Side-chain recognition between a minibinder and a HicA family toxin

The site on this addiction module toxin of the HicA family poses a problem of mixed chemistry. Its strands display a histidine, a tyrosine and an isoleucine alongside charges of both signs, while a helix sets small residues among long basic ones. A binder must cover the nonpolar patches and also compensate the polar groups that it takes away from water.

Target sequence: MGRLAGFSYREVAARLKRFGFQFRRQAEGSHEIWFCPETGRYTTLPRHPGTIPEGTLRAILKQAGISVDEFLKA

Starting minibinder, 72 residues: MNEFERKLRRAARGEASEREASRLYDELEAEGGGSEPWSTVATTFLTAFSIGEMTEALASRLAARVDELLAQ

Predicted complex (target, then binder):
């Protein structure tokens, strides 16, 4: 069972905010661009009902510069 | 040249609309079935495209990664 399985958009967004990320703009489709002023990093967060696939979440965190351990503790 | 490489390079040349970029993201994610390597390519691409940093160098790296994944 993957450690990053079962997270919703709302749960991921809330944790990204704790790491200093903020909504920057709406991209085409249901994708949101999020930005962290402290690090200068961007990531893309899909907004749709249900849970975010685990591989997608891993990619979001990689772009954000957030480790899995840090994300789970948030 | 596979379709993913063609589309990545078009995006890097400024020849793709935001709608085309969004479709490419969806196609990359679908190809991988939610697997992390494919999702990393998709997320890296759309993020770079959306902030105006989709370069030819990045397109080459992503295309090479796609070639590796397709060969598995």
């Amino acid at each position: 069972m993957g450690r990053l399985a079962g997270f919703s958009y709302r749960e991921v967004a809330a944790r990204l905010k704790r790491f200093g990320f903020q909504f920057r703009r709406q991209a085409e489709g249901s994708h949101e661009i999020w930005f962290c002023p402290e690090t200068g990093r961007y990531t893309t967060l899909p907004r749709h009902p249900g849970t975010i696939p685990e591989g997608t979440l891993r990619a979001i965190l990689k772009q954000a510069g957030i480790s899995v351990d840090e994300f789970l503790k948030a | 040249m596979n379709e993913f490489e063609r589309k990545l390079r078009r995006a890097a040349r400024g020849e793709a609309s935001e709608r085309e970029a969004s479709r490419l993201y969806d196609e990359l994610e679908a190809e991988g079935g939610g697997s992390e390597p494919w999702s990393t390519v998709a997320t890296t691409f759309l993020t770079a495209f959306s902030i105006g940093e989709m370069t030819e160098a990045l397109a080459s790296r992503l295309a090479a990664r796609v070639d590796e994944l397709l060969a598995q």

Nothing here is measured; the structures and the effects on binding are all computed predictions. Each round mutates the reference, the best design up to that point, and is compared with it.

1. Y25M replaces a tyrosine in binder helix 2 that rests against the target's His31. If this mutation is made, the binder is predicted to bind far worse. No reliable arrangement of the complex emerges, so new contacts cannot be read. A flexible methionine may support the histidine less well than a flat ring does in this setting. The starting design remains the reference.

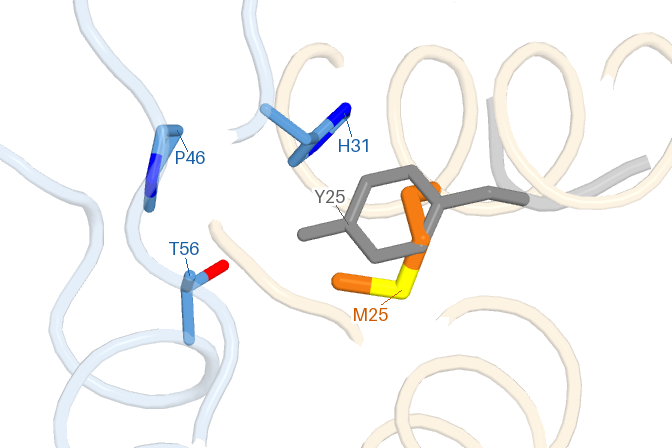
Y25M near target His31, Pro46 and Thr56, with the old side chain gray, the new one orange and the target's residues blue. Dashes in these pictures mark polar contacts in a single prediction; the discussion ignores those that don't recur across predictions.

2. E18F and R19D alter two neighbors in helix 2. Binder Glu18 lies near the like charge of target Glu28, which binder Arg19 only grazes. Following these mutations, the complex is predicted to be much less stable, and they are set aside. The binder's placement is uncertain. Asp19 may introduce a new repulsion with Glu28, but its effect cannot be separated from that of Phe18.

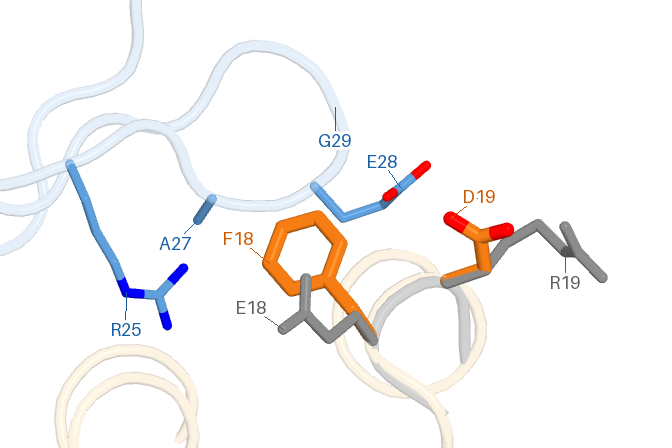
E18F and R19D, laid onto the earlier design's pose, with target Arg25, Ala27, Glu28 and Gly29.

3. Binder Ser50, in helix 3, touches target Ile33 and hydrogen-bonds through its backbone to target Arg25. Consider S50A, which is predicted to improve binding. Ala50 keeps both contacts, while binder Ser22 and Asp26 gain hydrogen bonds to target His31 and binder Glu18 settles against target Glu28. Alanine favors a helix and brings no hydroxyl to the nonpolar isoleucine, which plausibly improves the fit. This variant becomes the reference.

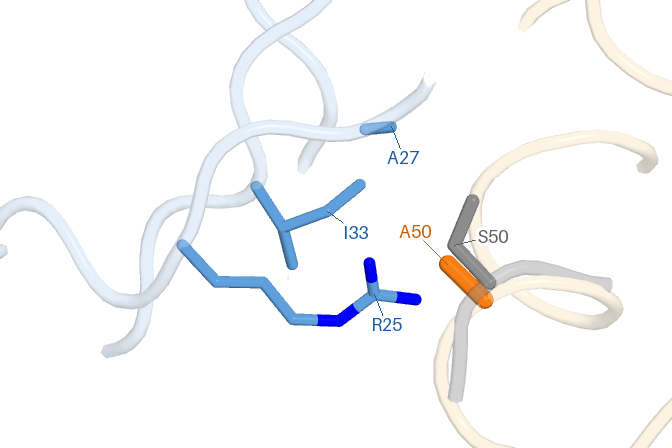
S50A with target Arg25, Ala27 and Ile33.

4. Y25M is now tried alongside Ala50, again removing the ring that lies against target His31. If it is made here, the binder is expected to bind far worse. Met25 still reaches the histidine, but binder Asp26 loses its hydrogen bond there, and binder Ser39 and Thr43 lose their packing against target Thr56 and Ala59, respectively. The loosening appears to spread into helix 3. The reference keeps its tyrosine.

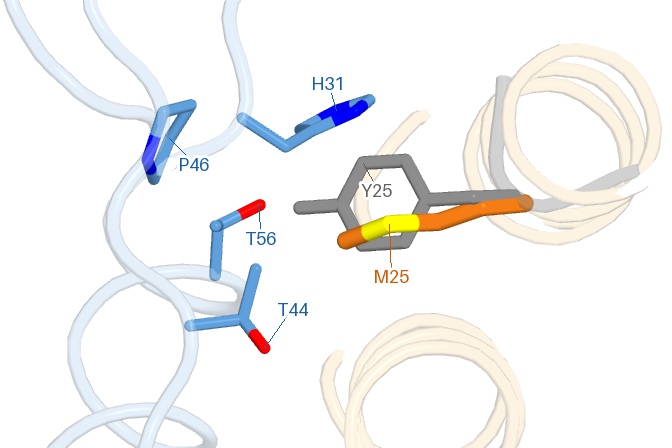
Y25M with target His31, Thr44, Pro46 and Thr56.

5. R19Y and E36N change binder Arg19, which contacts target Glu28, and Glu36 of binder helix 3, which lies along target Arg58 and forms a salt bridge with Lys62. Following this pair, the modelled complex is much less stable, and the reference stands. No dependable binding geometry results. Each mutation removes a charge complementary to the nearby target surface, so either or both could be responsible.

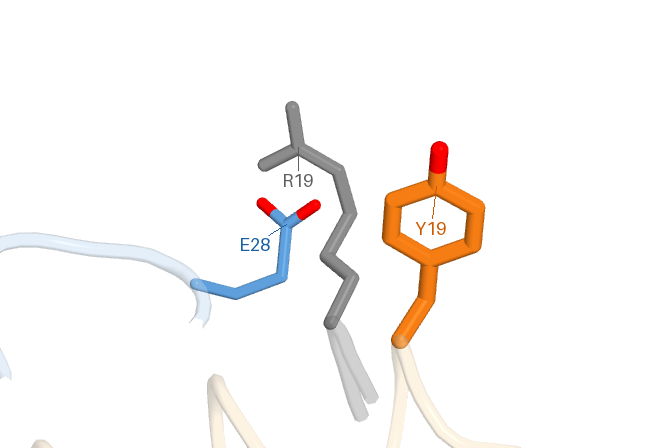
R19Y, laid onto the earlier design's pose, beside target Glu28.

6. Binder Glu18 forms a salt bridge with target Arg25 and touches Ala27 and the like-charged Glu28; binder Thr40, in helix 3, just brushes target Ala59 and Lys62. Consider E18L with T40F, which together worsen predicted binding. Leu18 keeps the packing without the salt bridge, and Phe40 meets Ala59 and Lys62 more fully. Gains elsewhere include a salt bridge from binder Arg19 to Glu28, but binder Ser22 loses its bond to target His31 and binder Thr43 its packing against Ala59. The losses seem to outweigh the gains, and neither mutation is kept.

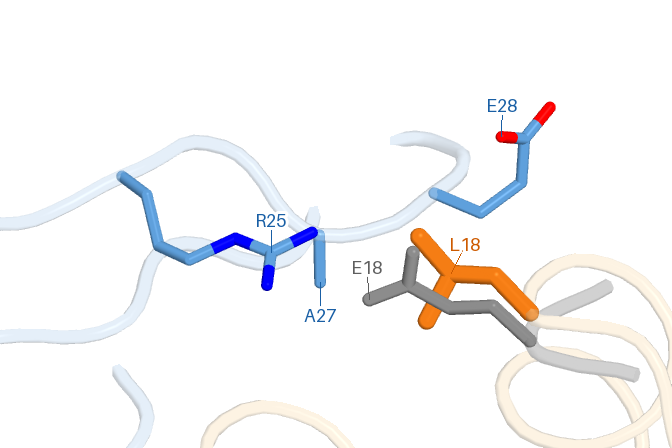
E18L with target Arg25, Ala27 and Glu28.

7. S22R and E29R both fall in helix 2. Binder Ser22 hydrogen-bonds to target His31 and the backbone of Glu28, and binder Glu29 to target Thr56. If both are made, the binder is predicted to bind far worse. It takes up no well-defined position. A long arginine probably fits poorly where serine makes short-range bonds, although Arg29 may also contribute. The reference is unchanged.

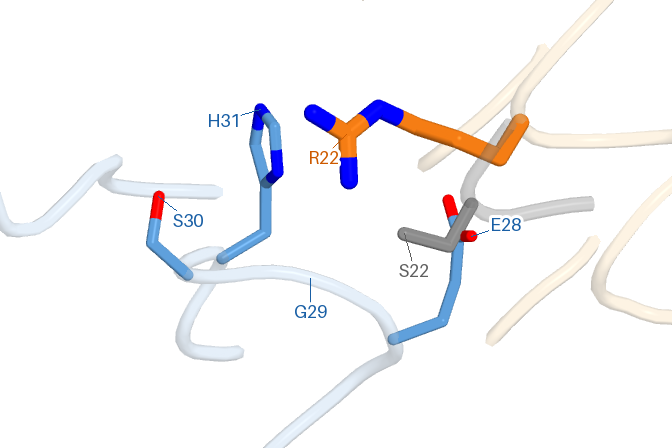
S22R with target Glu28, Gly29, Ser30 and His31.

8. Y25M is combined with T43V. Binder Tyr25 rests on target His31, and binder Thr43, in helix 3, on target Ala59 and Gln63. Following these mutations, the complex is computed to be more stable, and both enter the reference. Met25 contacts target His31 and Thr44, while Val43 adds target Ile60 to the threonine's partners. Valine has a methyl in place of threonine's hydroxyl, which likely suits this nonpolar patch. Comparison with round 4 shows that T43V helps when Met25 is present, but leaves open how it would fare beside tyrosine.

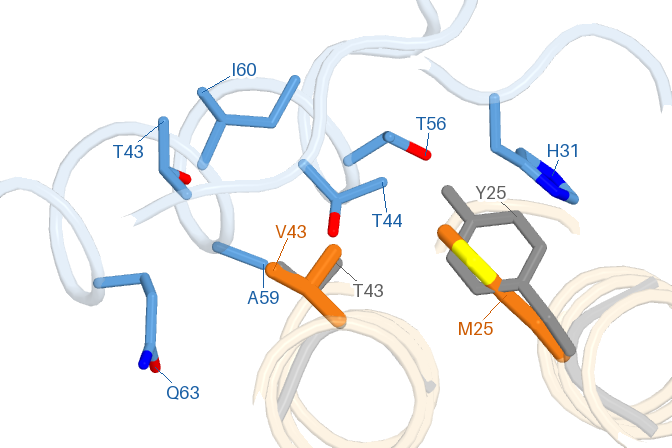
T43V and Y25M with target His31, Thr44, Ala59, Ile60 and Gln63.

9. In helix 2, binder Glu18 pairs with target Arg25 and hydrogen-bonds to the backbone of Glu28, while binder Asp26 bonds to target His31. Consider E18W with D26T, which greatly worsens predicted binding and is not retained. The modelled complex is too uncertain to inspect. Tryptophan cannot form the salt bridge and threonine may not reach the histidine, but their shares of the loss are unknown.

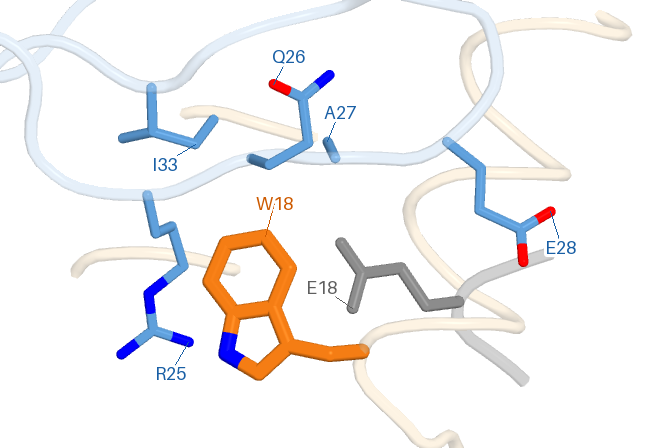
E18W with target Arg25, Gln26, Ala27, Glu28 and Ile33.

10. T44N replaces the binder's Thr44, a helix 3 residue in marginal contact with target Gln63. If it is made, the binder is expected to bind far worse, so threonine stays. Asn44 touches Gln63 just as lightly, and binder Glu18 loses its packing against target Ala27. These small contact changes do not explain so large an effect.

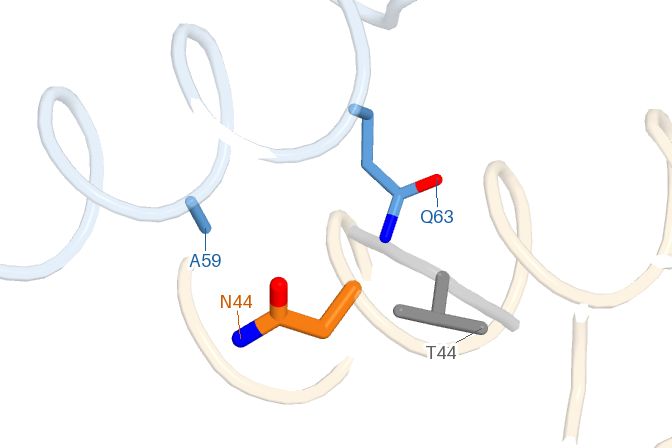
T44N with target Ala59 and Gln63.

11. R19S shortens the helix 2 arginine that leans on target Glu28. Following this mutation, the complex is predicted to be about equally stable. Ser19 still contacts Glu28, suggesting that arginine's length and charge add little here. The reference retains Arg19.

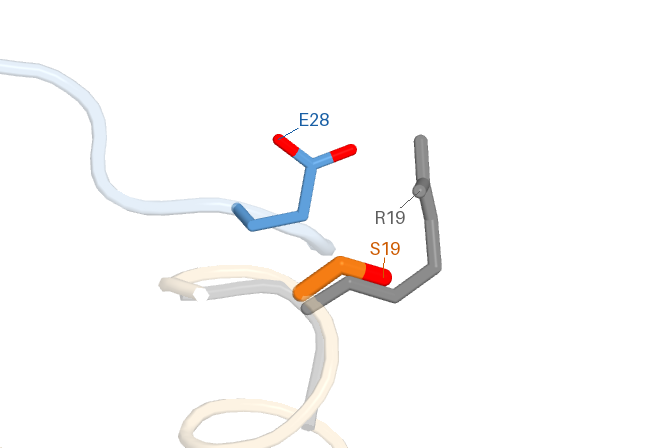
R19S beside target Glu28.

12. Binder Gly34, in the loop between helices 2 and 3, makes a backbone-to-backbone hydrogen bond with target Gly55. Consider G34L, which is predicted to weaken binding severely. No credible docking remains. Glycine probably permits a close approach, or a loop conformation, that leucine cannot match, and it stays in the reference.

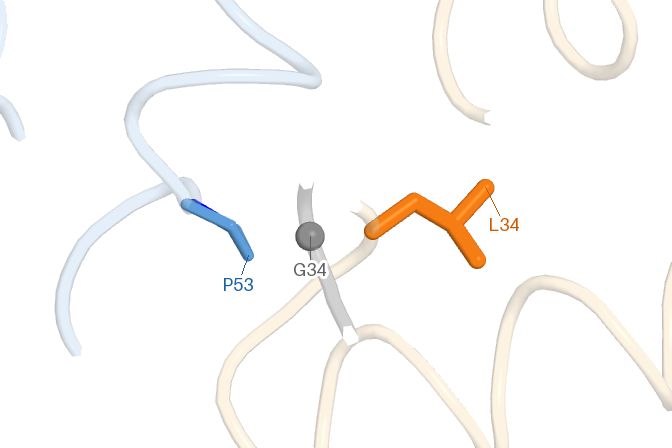
G34L near target Pro53.

13. S39E replaces a helix 3 serine that hydrogen-bonds to both the backbone and the side chain of target Thr56. If it is made, predicted binding is far worse, and the serine is kept. The variant cannot be placed with confidence. Glutamate is likely too long for this close contact and may bury an uncompensated charge.

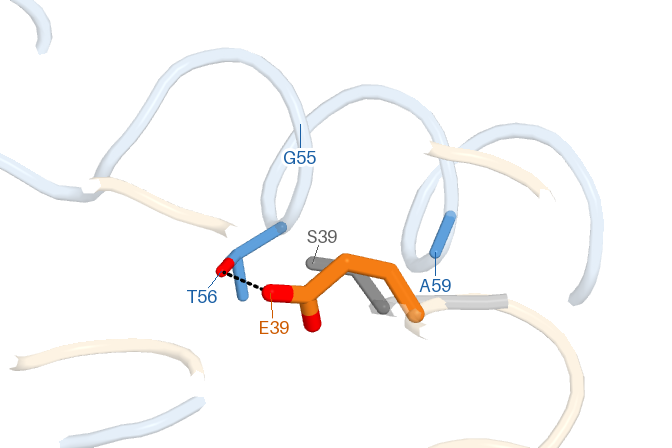
S39E with target Gly55, Thr56 and Ala59.

14. E36K reverses the charge of binder Glu36, which lies against target Arg58 and pairs with Lys62. Following the reversal, the computed complex is far less stable, and the reference holds. Its geometry is unresolved, but repulsion from these basic residues is a reasonable inference. A preference for acid here would also fit round 5, which includes the neutral Asn36.

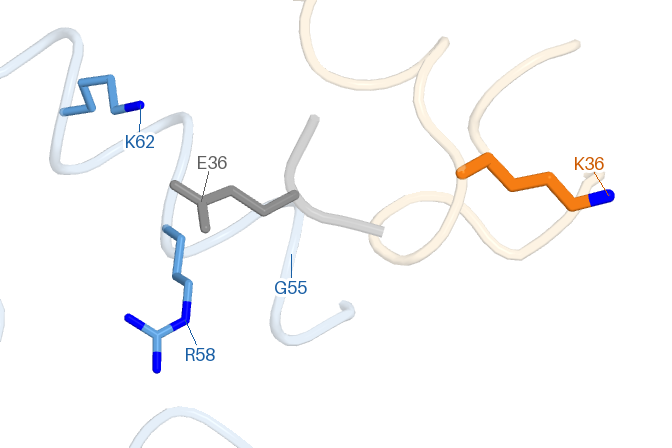
E36K, laid onto the earlier design's pose, with target Gly55, Arg58 and Lys62.

15. Binder Ser22 links the backbone of target Glu28 to target His31 through hydrogen bonds. Consider S22L, which makes predicted binding much worse and is dropped. Leu22 touches both residues but bonds to neither. Binder Asp26 also loses its bond to His31, and binder Met25 its contact with target Thr44. The position appears to need a small polar group, consistent with the arginine of round 7.

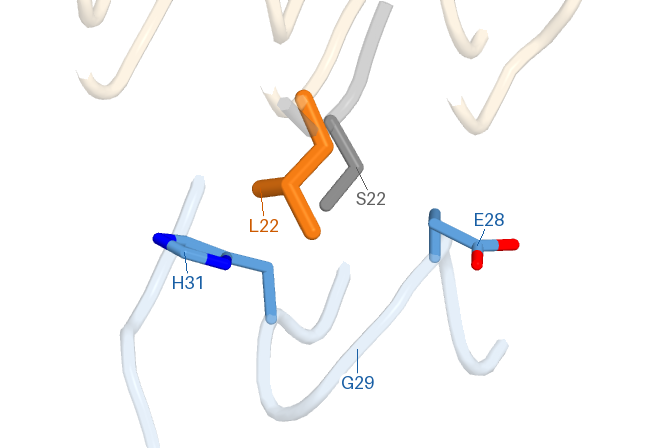
S22L with target Glu28, Gly29 and His31.

16. E29V replaces the helix 2 glutamate that touches and hydrogen-bonds to target Thr56. If it is made, the binder is predicted to bind better, and the variant becomes the reference. Val29 scarcely reaches Thr56, but binder Gly34 gains a backbone hydrogen bond to that residue and binder Glu36 meets target Gly55. Binder Glu18 also comes near the like charge of target Glu28. Removing the glutamate may let the loop settle closer, trading a flexible side-chain bond for a backbone one.

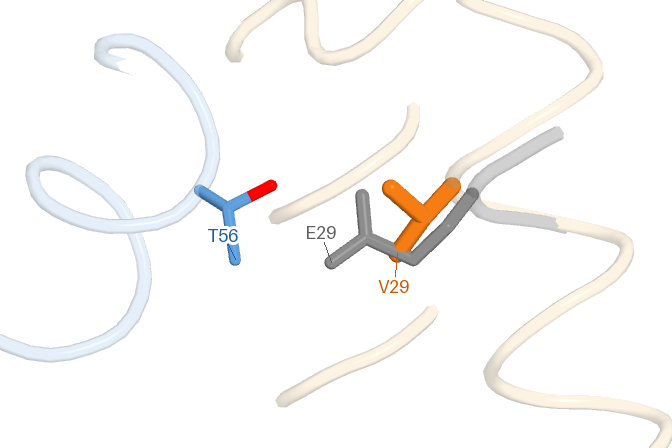
E29V beside target Thr56.

17. S22Q and G34F enlarge binder Ser22, bonded to target Glu28 and His31, and binder Gly34, bonded to the backbone of target Gly55 and Thr56. Following these mutations, the complex is predicted to be far less stable, and neither is adopted. There is no trustworthy structure to examine. Crowding at either position would agree with rounds 12 and 15.

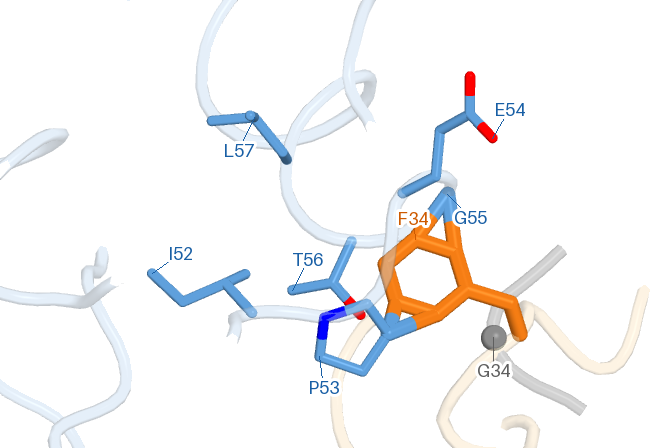
G34F with the target segment from Ile52 to Leu57.

The best design overall is that of round 16. It carries Y25M, E29V, T43V and S50A and is predicted to bind far better than the start.

Final sequence: MNEFERKLRRAARGEASEREASRLMDELVAEGGGSEPWSTVAVTFLTAFAIGEMTEALASRLAARVDELLAQ

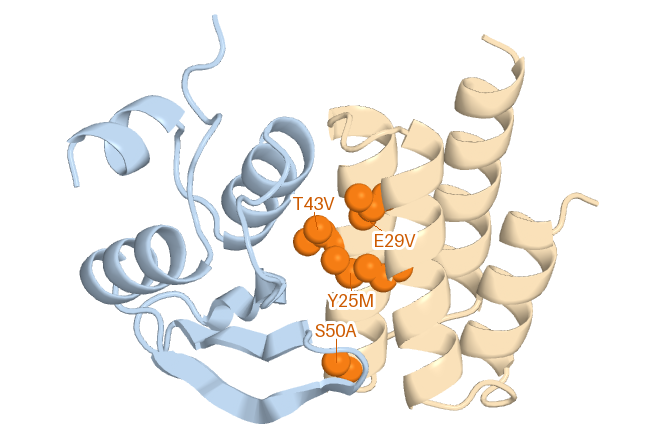
The whole final complex, with the target pale blue, the binder pale orange and the side chains that differ from the start as orange spheres.

The predictions favor a binder that combines compact nonpolar side chains with close hydrogen bonds. In helix 3, they favor Val43 against target Ala59 and Ile60, and Ala50 against target Ile33. Binder Met25 covers target His31, but is favored only in company with Val43; with threonine at 43, tyrosine does much better. Binder Leu46, Thr47 and Ile51 extend the interface over target His31, Tyr42 and Thr44, although no alternatives are tested there.

For the polar contacts, the predictions favor small hydroxyl side chains at binder positions 22 and 39, glycine at 34, and an acid at 36 facing the target's basic helix. Valine is preferred to glutamate at 29, despite making less direct contact. Binder Glu18 and Asp26, partners of target Arg25 and His31, seem worth keeping, though they are changed only in paired mutations. Position 19 tolerates serine. The changes to avoid are bulk at 22 or 34, a long acid at 39, a positive charge at 36 and, for reasons the contacts leave unclear, asparagine at 44.